User: The target is uroporphyrinogen decarboxylase from Bacteroidota.

Target sequence: MKTLIDILGWSGSAFIIIAYGFTLIENKKFLNYGKYLNLIGGLFIAINCYYYNAIPPFVTNLLWSIIATLTIYKNRNRRKTI

Starting minibinder: SLAAYAEVAKKMIPIAFAPEDGMSELDKMIKDDADEIEMKQLLLDEMEKEGGGGQEQVLMGFLRAEIRVNRAFLAEMKAEKAKREAAAQ

The predicted pose of the binder on its target:
């Protein structure tokens, strides 16, 4: 259990860093890819934080994932071509 | 606090699910981007009030960058809308 939780934390952190890199490119397609990375990374980190009773970062990462989910849902049926 | 973050989450729900009926495609894109900015700003504002450890500080930096880029796209779309409205007169 502990080893799996630690892997989730590391993997989640990597996803968030990659998504941040996509934000710096300032391209709408890469921002959209970053939304999925933020969703997955935020959930992984939230699970890790909940396991270790780190409640403030659990909440912030959960909200991070909620925002990513909502923005993906809102844009699912929109035209995304530039 | 946890209660403050719960209130932030409650504010995001109506923003995300607001109806878009009868809107043009450009208006829908503008509203979607503005709604993303509003939700991200709500979280950022609360995180700034709460402070926090290094992980929260990194997320705040990422939020600021995403909001800046979203605002730039919003401004471009609003300028295009104004151009289309002027051409239609």
């Amino acid at each position: 259990m502990k080893t799996l939780i630690d892997i989730l934390g590391w993997s989640g952190s990597a996803f968030i860093i990659i998504a941040y890199g996509f934000t710096l490119i300032e391209n709408k397609k890469f921002l959209n890819y970053g939304k999925y990375l933020n969703l997955i990374g935020g959930l992984f980190i939230a699970i890790n934080c909940y396991y270790y009773n780190a409640i403030p970062p659990f909440v912030t990462n959960l909200l991070w994932s909620i925002i990513a989910t909502l923005t993906i849902y809102k844009n699912r049926n929109r035209r995304k071509t530039i | 606090s946890l209660a403050a973050y719960a209130e932030v989450a409650k504010k995001m729900i109506p923003i995300a699910f607001a109806p878009e009926d009868g809107m043009s495609e450009l208006d829908k894109m503008i509203k979607d981007d503005a709604d993303e900015i509003e939700m991200k700003q709500l979280l950022l504002d609360e995180m700034e009030k709460e402070g926090g450890g290094g992980q929260e500080q990194v997320l705040m930096g990422f939020l600021r960058a995403e909001i800046r880029v979203n605002r730039a796209f919003l401004a471009e779309m609003k300028a295009e809308k104004a151009k289309r409205e002027a051409a239609a007169q």

Expert: The structures and binding effects are all computed, not measured, and may be mistaken.

User: What do M39V and E56Y do as a first step?

Expert: Binder Met39 touches target Leu70, and binder Glu56 touches target Pro57. The variant underperforms the start in silico. It has no reliably modelled placement, so contacts cannot explain why. The start remains the parent sequence, the one each step builds on until another outperforms it.

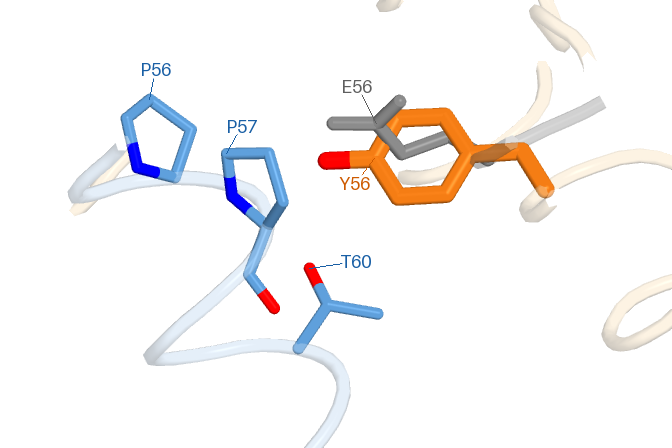
E56Y near target Pro56, Pro57 and Thr60, with the old side chain gray, the new one orange and target residues blue. Each close-up shows one of several predicted models, with close polar atoms joined by dashes; a bond that most other predictions lack is treated as absent in the text.

User: What about A16L, D32N and E36F?

Expert: Binder Ala16 meets target Leu70, while binder Asp32 forms salt bridges with target Lys74 and Arg78. Binder Glu36 engages target Lys35, Thr71 and Asn75. The substitutions are predicted to destabilize the complex. No dependable structure emerges, though removing acids that face basic residues is a plausible cost.

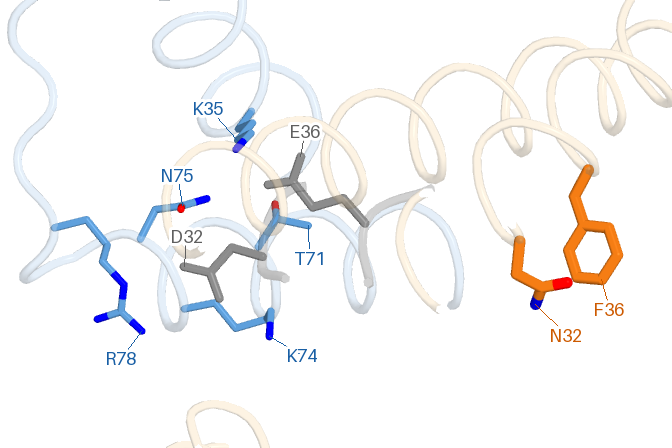
E36F and D32N, overlaid on the parent's pose, near target Lys35, Lys74 and Arg78.

User: And F62H with L63M?

Expert: In binder helix 3, Phe62 lies against target Ile16, Tyr20 and Trp64, and binder Leu63 shares that tryptophan. This variant far outperforms the start in silico and becomes the parent sequence. Both new residues keep those contacts, and His62 adds target Ala19 and a hydrogen bond to target Asn38. A ring with polar atoms may suit this partly polar site, but neither substitution is tested alone.

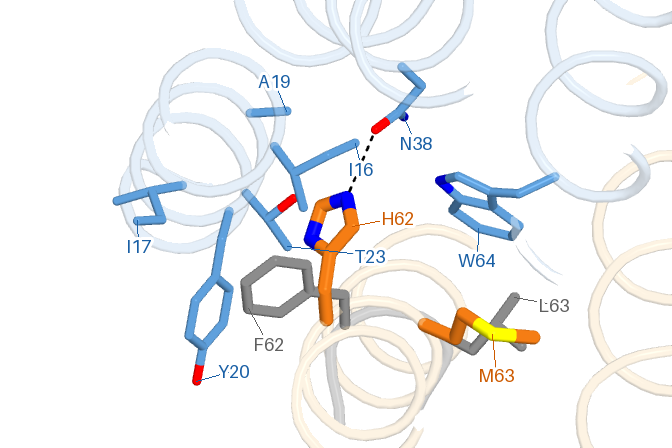
F62H and L63M near target Ile16, Tyr20, Asn38 and Trp64.

User: How does Y5A fare?

Expert: Tyr5, in binder helix 1, covers target Val59, Thr60 and Leu63. Alanine underperforms in silico. It reaches only target Val59, which binder Leu2 no longer touches, suggesting that this patch needs a large side chain to cover it.

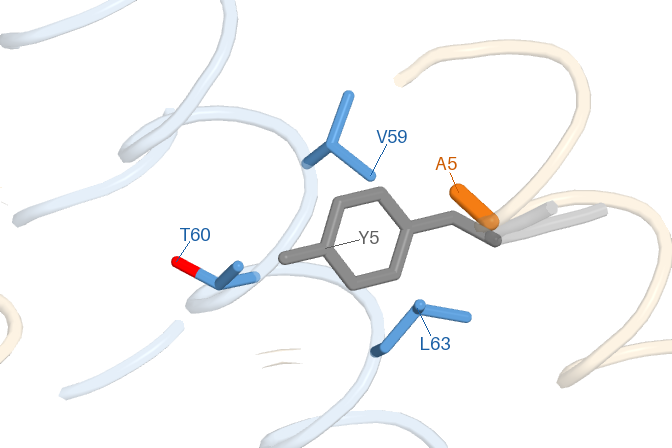
Y5A beside target Val59, Thr60 and Leu63.

User: What happens with V58F?

Expert: Val58, in binder helix 3, has no consistent target contact. Phenylalanine is predicted to stabilize the complex and joins the parent sequence. Its ring reaches target Ile16 and Ile17, probably burying hydrophobic surface that valine is too short to cover.

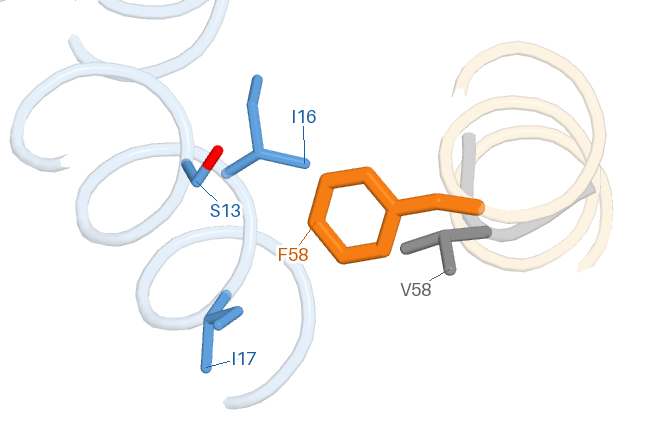
V58F beside target Ser13, Ile16 and Ile17.

User: What about D32V and M63G?

Expert: Binder Asp32 pairs with target Lys74 and Arg78, and binder Met63 rests on target Trp64. In silico, this step underperforms. Val32 still touches the lysine but cannot form salt bridges, and Gly63 only grazes the tryptophan. Either loss could matter, as could glycine's tendency to loosen helices.

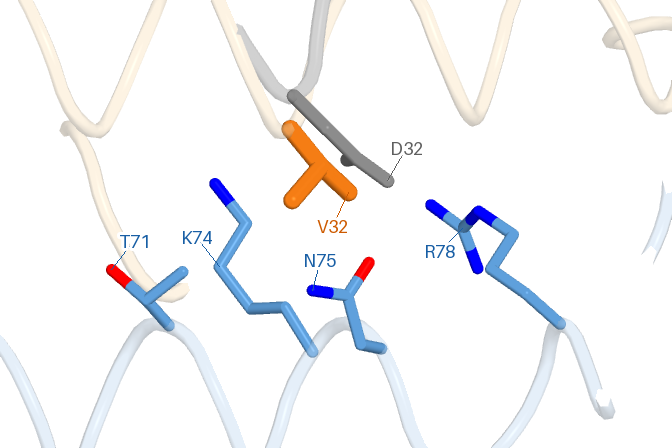
D32V near target Lys74 and Arg78.

User: And L59F, M63V and V69E together?

Expert: Binder Leu59 contacts target Thr60, Asn61 and Trp64, and binder Met63 also meets Trp64. Binder Val69 touches target Thr23 and Leu31. The combination is predicted to destabilize the complex greatly. Phe59 and Val63 hold only the tryptophan, and Glu69 hardly reaches its neighbors. Poorer fit along helix 3 is a likely cause, though the individual effects are unresolved.

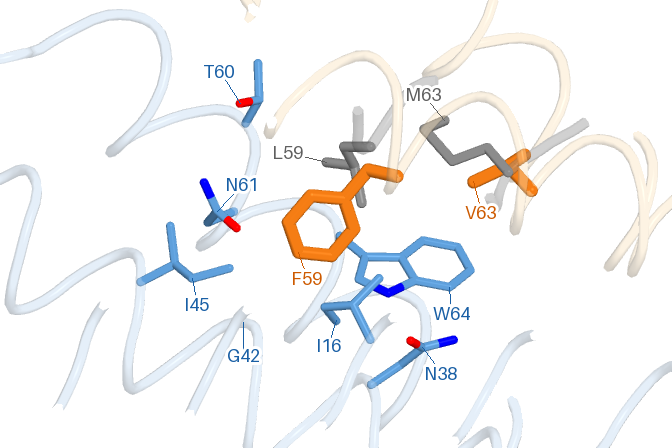
L59F and M63V near target Thr60, Asn61 and Trp64.

User: What do E20D, K40H and E66M do?

Expert: Glu20, in a binder loop, pairs with target Arg78, and binder Lys40 lies along target Trp64 and Ile67. Binder Glu66 touches target Thr23 and Trp64 and hydrogen-bonds to target Asn38. The variant underperforms by a wide margin in silico. Asp20 and His40 keep the old contacts, but neither Met66 nor binder His62 bonds to Asn38. Leaving that amide without these partners may be the main cost.

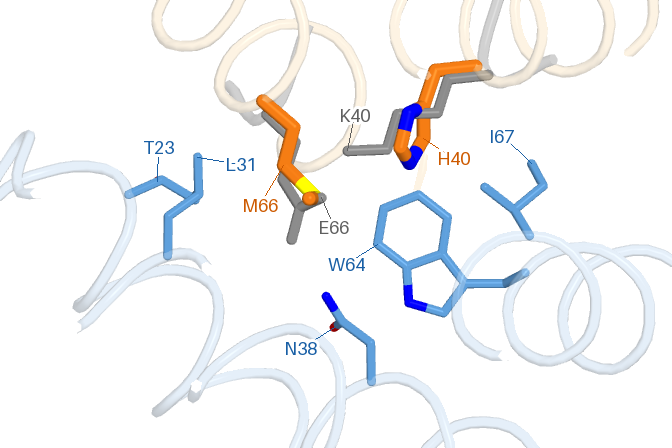
E66M and K40H near target Thr23, Asn38, Trp64 and Ile67.

User: How about L59V alone?

Expert: Binder Leu59 spans target Thr60, Asn61 and Trp64. Valine is predicted to destabilize the complex severely. It merely brushes Asn61, and binder His62 loses target Ile16. Since phenylalanine also sheds contacts here, leucine's shape seems to matter beyond its hydrophobicity.

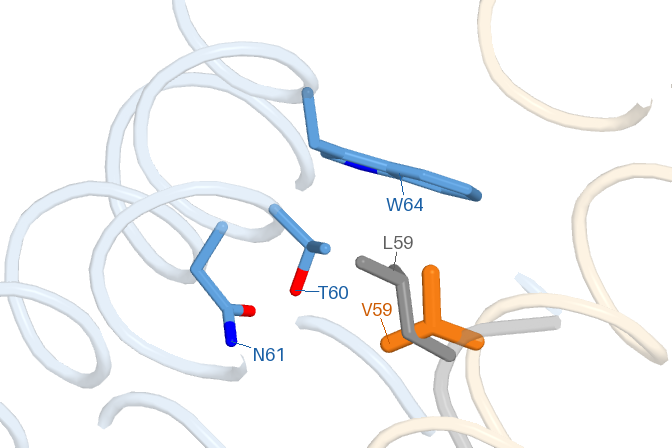
L59V beside target Thr60, Asn61 and Trp64.

User: And L43F?

Expert: Leu43, in binder helix 2, sits against target Leu63, Trp64 and Ile67. Phenylalanine underperforms in silico. It adds target Thr60, but binder Met39 and Lys40 both lose target Ile67, and Lys40 also loses target Trp64. The ring may gain its contact at its neighbors' expense.

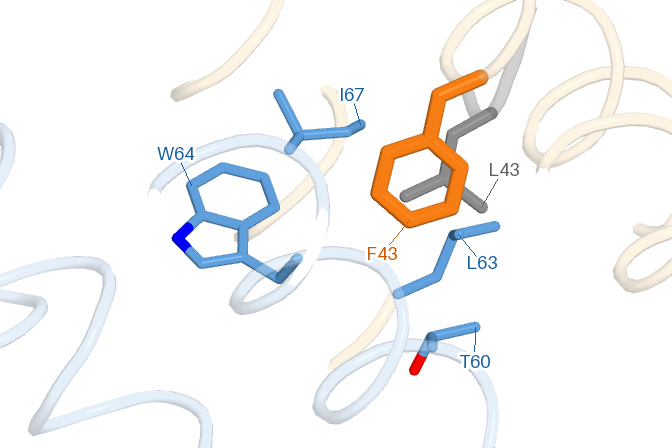
L43F among target Thr60, Leu63, Trp64 and Ile67.

User: What does E56W do?

Expert: Glu56, early in binder helix 3, touches target Pro57. Tryptophan is predicted to destabilize the complex strongly. It adds target Pro56 and Thr60, while binder Gln55 loses Pro57 and helix 1 contacts shift. Its bulk may disturb how the binder sits, although the contacts do not clearly explain so large an effect.

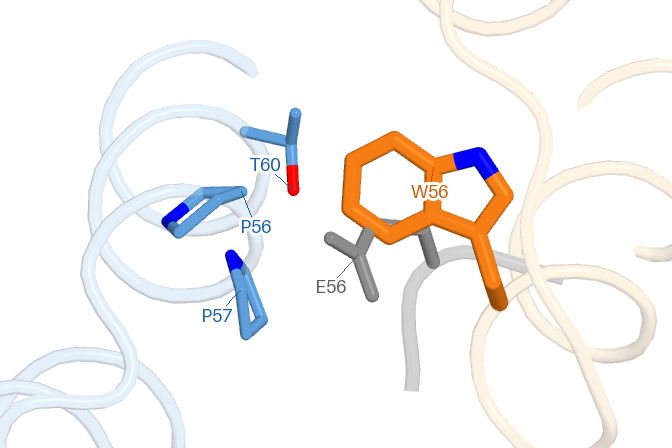
E56W beside target Pro56, Pro57 and Thr60.

User: What about V69Q?

Expert: Binder Val69 meets target Thr23 and Leu31. Glutamine performs about equally in silico, so the parent sequence keeps valine. Gln69 retains both contacts and hydrogen-bonds to the backbone of target Ile25, while binder Phe73 loses target Leu31. The gain and loss may cancel.

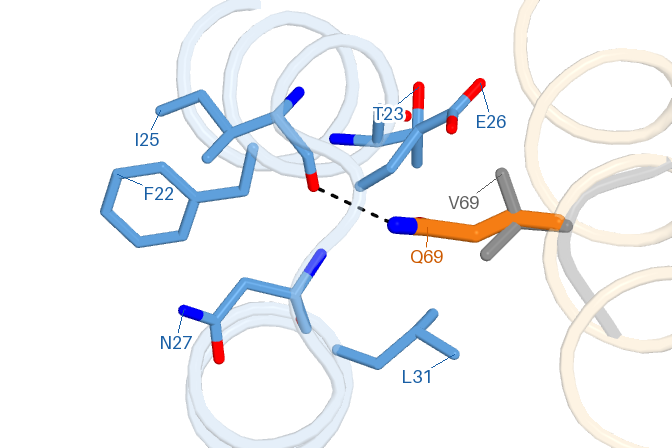
V69Q near target Thr23, Ile25 and Leu31.

User: How do F17Y, F58L and R68A fare?

Expert: Binder Phe17 contacts target Leu70 and Tyr73, and binder Phe58 covers target Ile16 and Ile17. Binder Arg68 skims target Thr23, Leu24 and Glu26. This step greatly underperforms in silico. Tyr17 and Ala68 make no lasting contact, and Leu58 only grazes target Ser13 and Ile17. Lost hydrophobic coverage at both aromatic sites probably contributes.

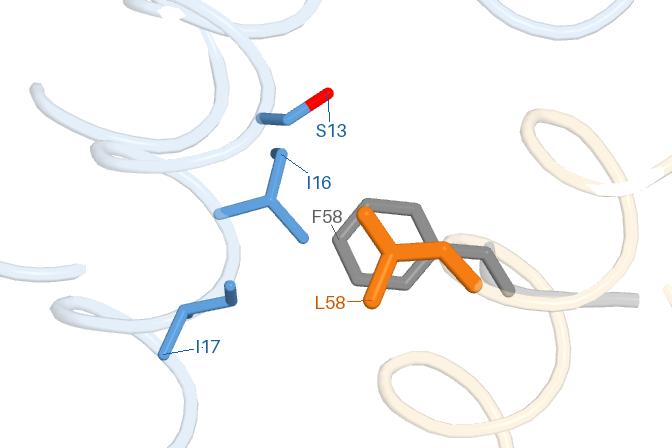
F58L beside target Ser13, Ile16 and Ile17.

User: And A16V, L43V and F58V?

Expert: Binder Ala16 touches target Leu70, binder Leu43 meets target Leu63, Trp64 and Ile67, and binder Phe58 reaches target Ile16 and Ile17. Together the substitutions are predicted to destabilize the complex sharply. Val43 retains only target Leu63, and Val58 falls out of contact. Val16 keeps target Leu70, but binder Phe17 and Met39 lose it. Thinner packing across all three helices is the likely reason.

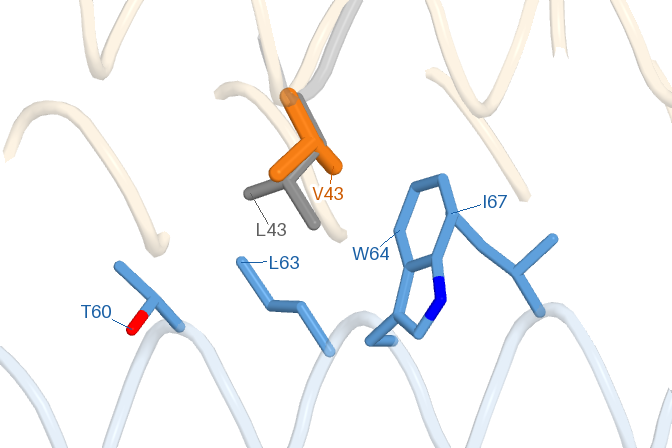
L43V near target Leu63, Trp64 and Ile67.

User: What happens with E56V, A65S and A72K?

Expert: Binder Glu56 touches target Pro57, binder Ala65 touches target Tyr20, and binder Ala72 has no regular partner. The variant outperforms in silico and becomes the parent sequence. Val56 contacts target Pro56 and Pro57, Ser65 adds a hydrogen bond to target Thr23, and Lys72 brushes target Glu26. A compact nonpolar group against the prolines and a small hydroxyl beside the threonine could both help, but no substitution is isolated.

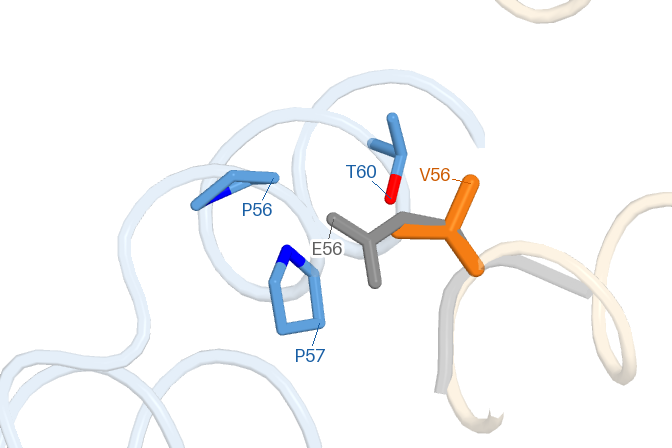
E56V beside target Pro56, Pro57 and Thr60.

User: What about E25D, K72A and F73E?

Expert: Binder Glu25 hydrogen-bonds to the backbone of target Arg79, and binder Lys72 lightly touches target Glu26. Binder Phe73 lies against target Asn27, Lys28 and Leu31. The set is predicted to destabilize the complex. Asp25 and Ala72 lose contact, and Glu73 only skims Leu31. Shorter reach and the missing ring may each contribute.

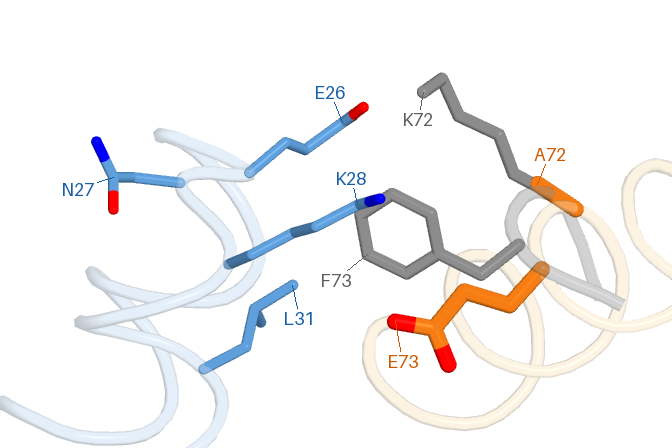
F73E and K72A near target Glu26, Asn27, Lys28 and Leu31.

User: Which design ranks highest overall?

Expert: It carries F62H, L63M, V58F, E56V, A65S and A72K, and far outperforms the start in silico.

Its sequence: SLAAYAEVAKKMIPIAFAPEDGMSELDKMIKDDADEIEMKQLLLDEMEKEGGGGQVQFLMGHMRSEIRVNRKFLAEMKAEKAKREAAAQ

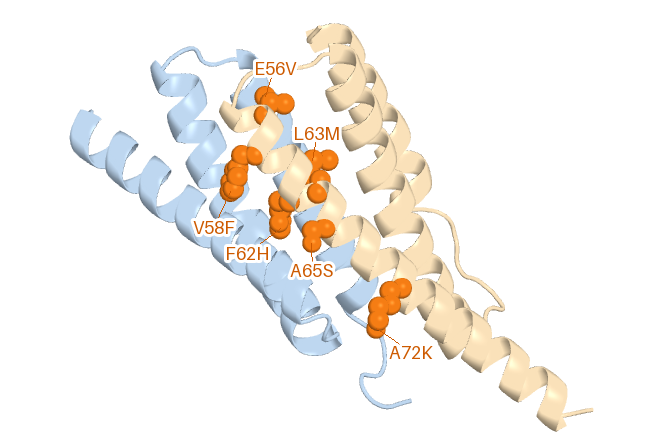
The whole final complex, with the target pale blue, the binder pale orange and side chains that differ from the start as orange spheres.

User: What does this target want from a binder?

Expert: The predictions favor closely fitted hydrophobic side chains around target Trp64, especially binder Leu43 and Leu59, with Met63 alongside. They also favor aromatic reach from binder Tyr5 to target Val59, Thr60 and Leu63, and from binder Phe58 to target Ile16 and Ile17. Binder Phe17 and Phe73 appear useful too, though they are changed only in combinations.

The polar preferences also rest on combined substitutions. The best design has binder His62 and Glu66 near target Asn38, although only Glu66 retains the hydrogen bond there. It also bonds binder Ser65 to target Thr23 and sets acidic binder Asp32 against target Lys74 and Arg78.

On the binder, the predictions argue against bulky aromatics at 56, where compact valine fits, against swapping leucine for valine or phenylalanine at 43 or 59, and against trimming the contacting rings or removing the acids at 32 and 66. A side chain that touches more of the target can still rank lower, so its neighbors' contacts deserve as much attention as its own.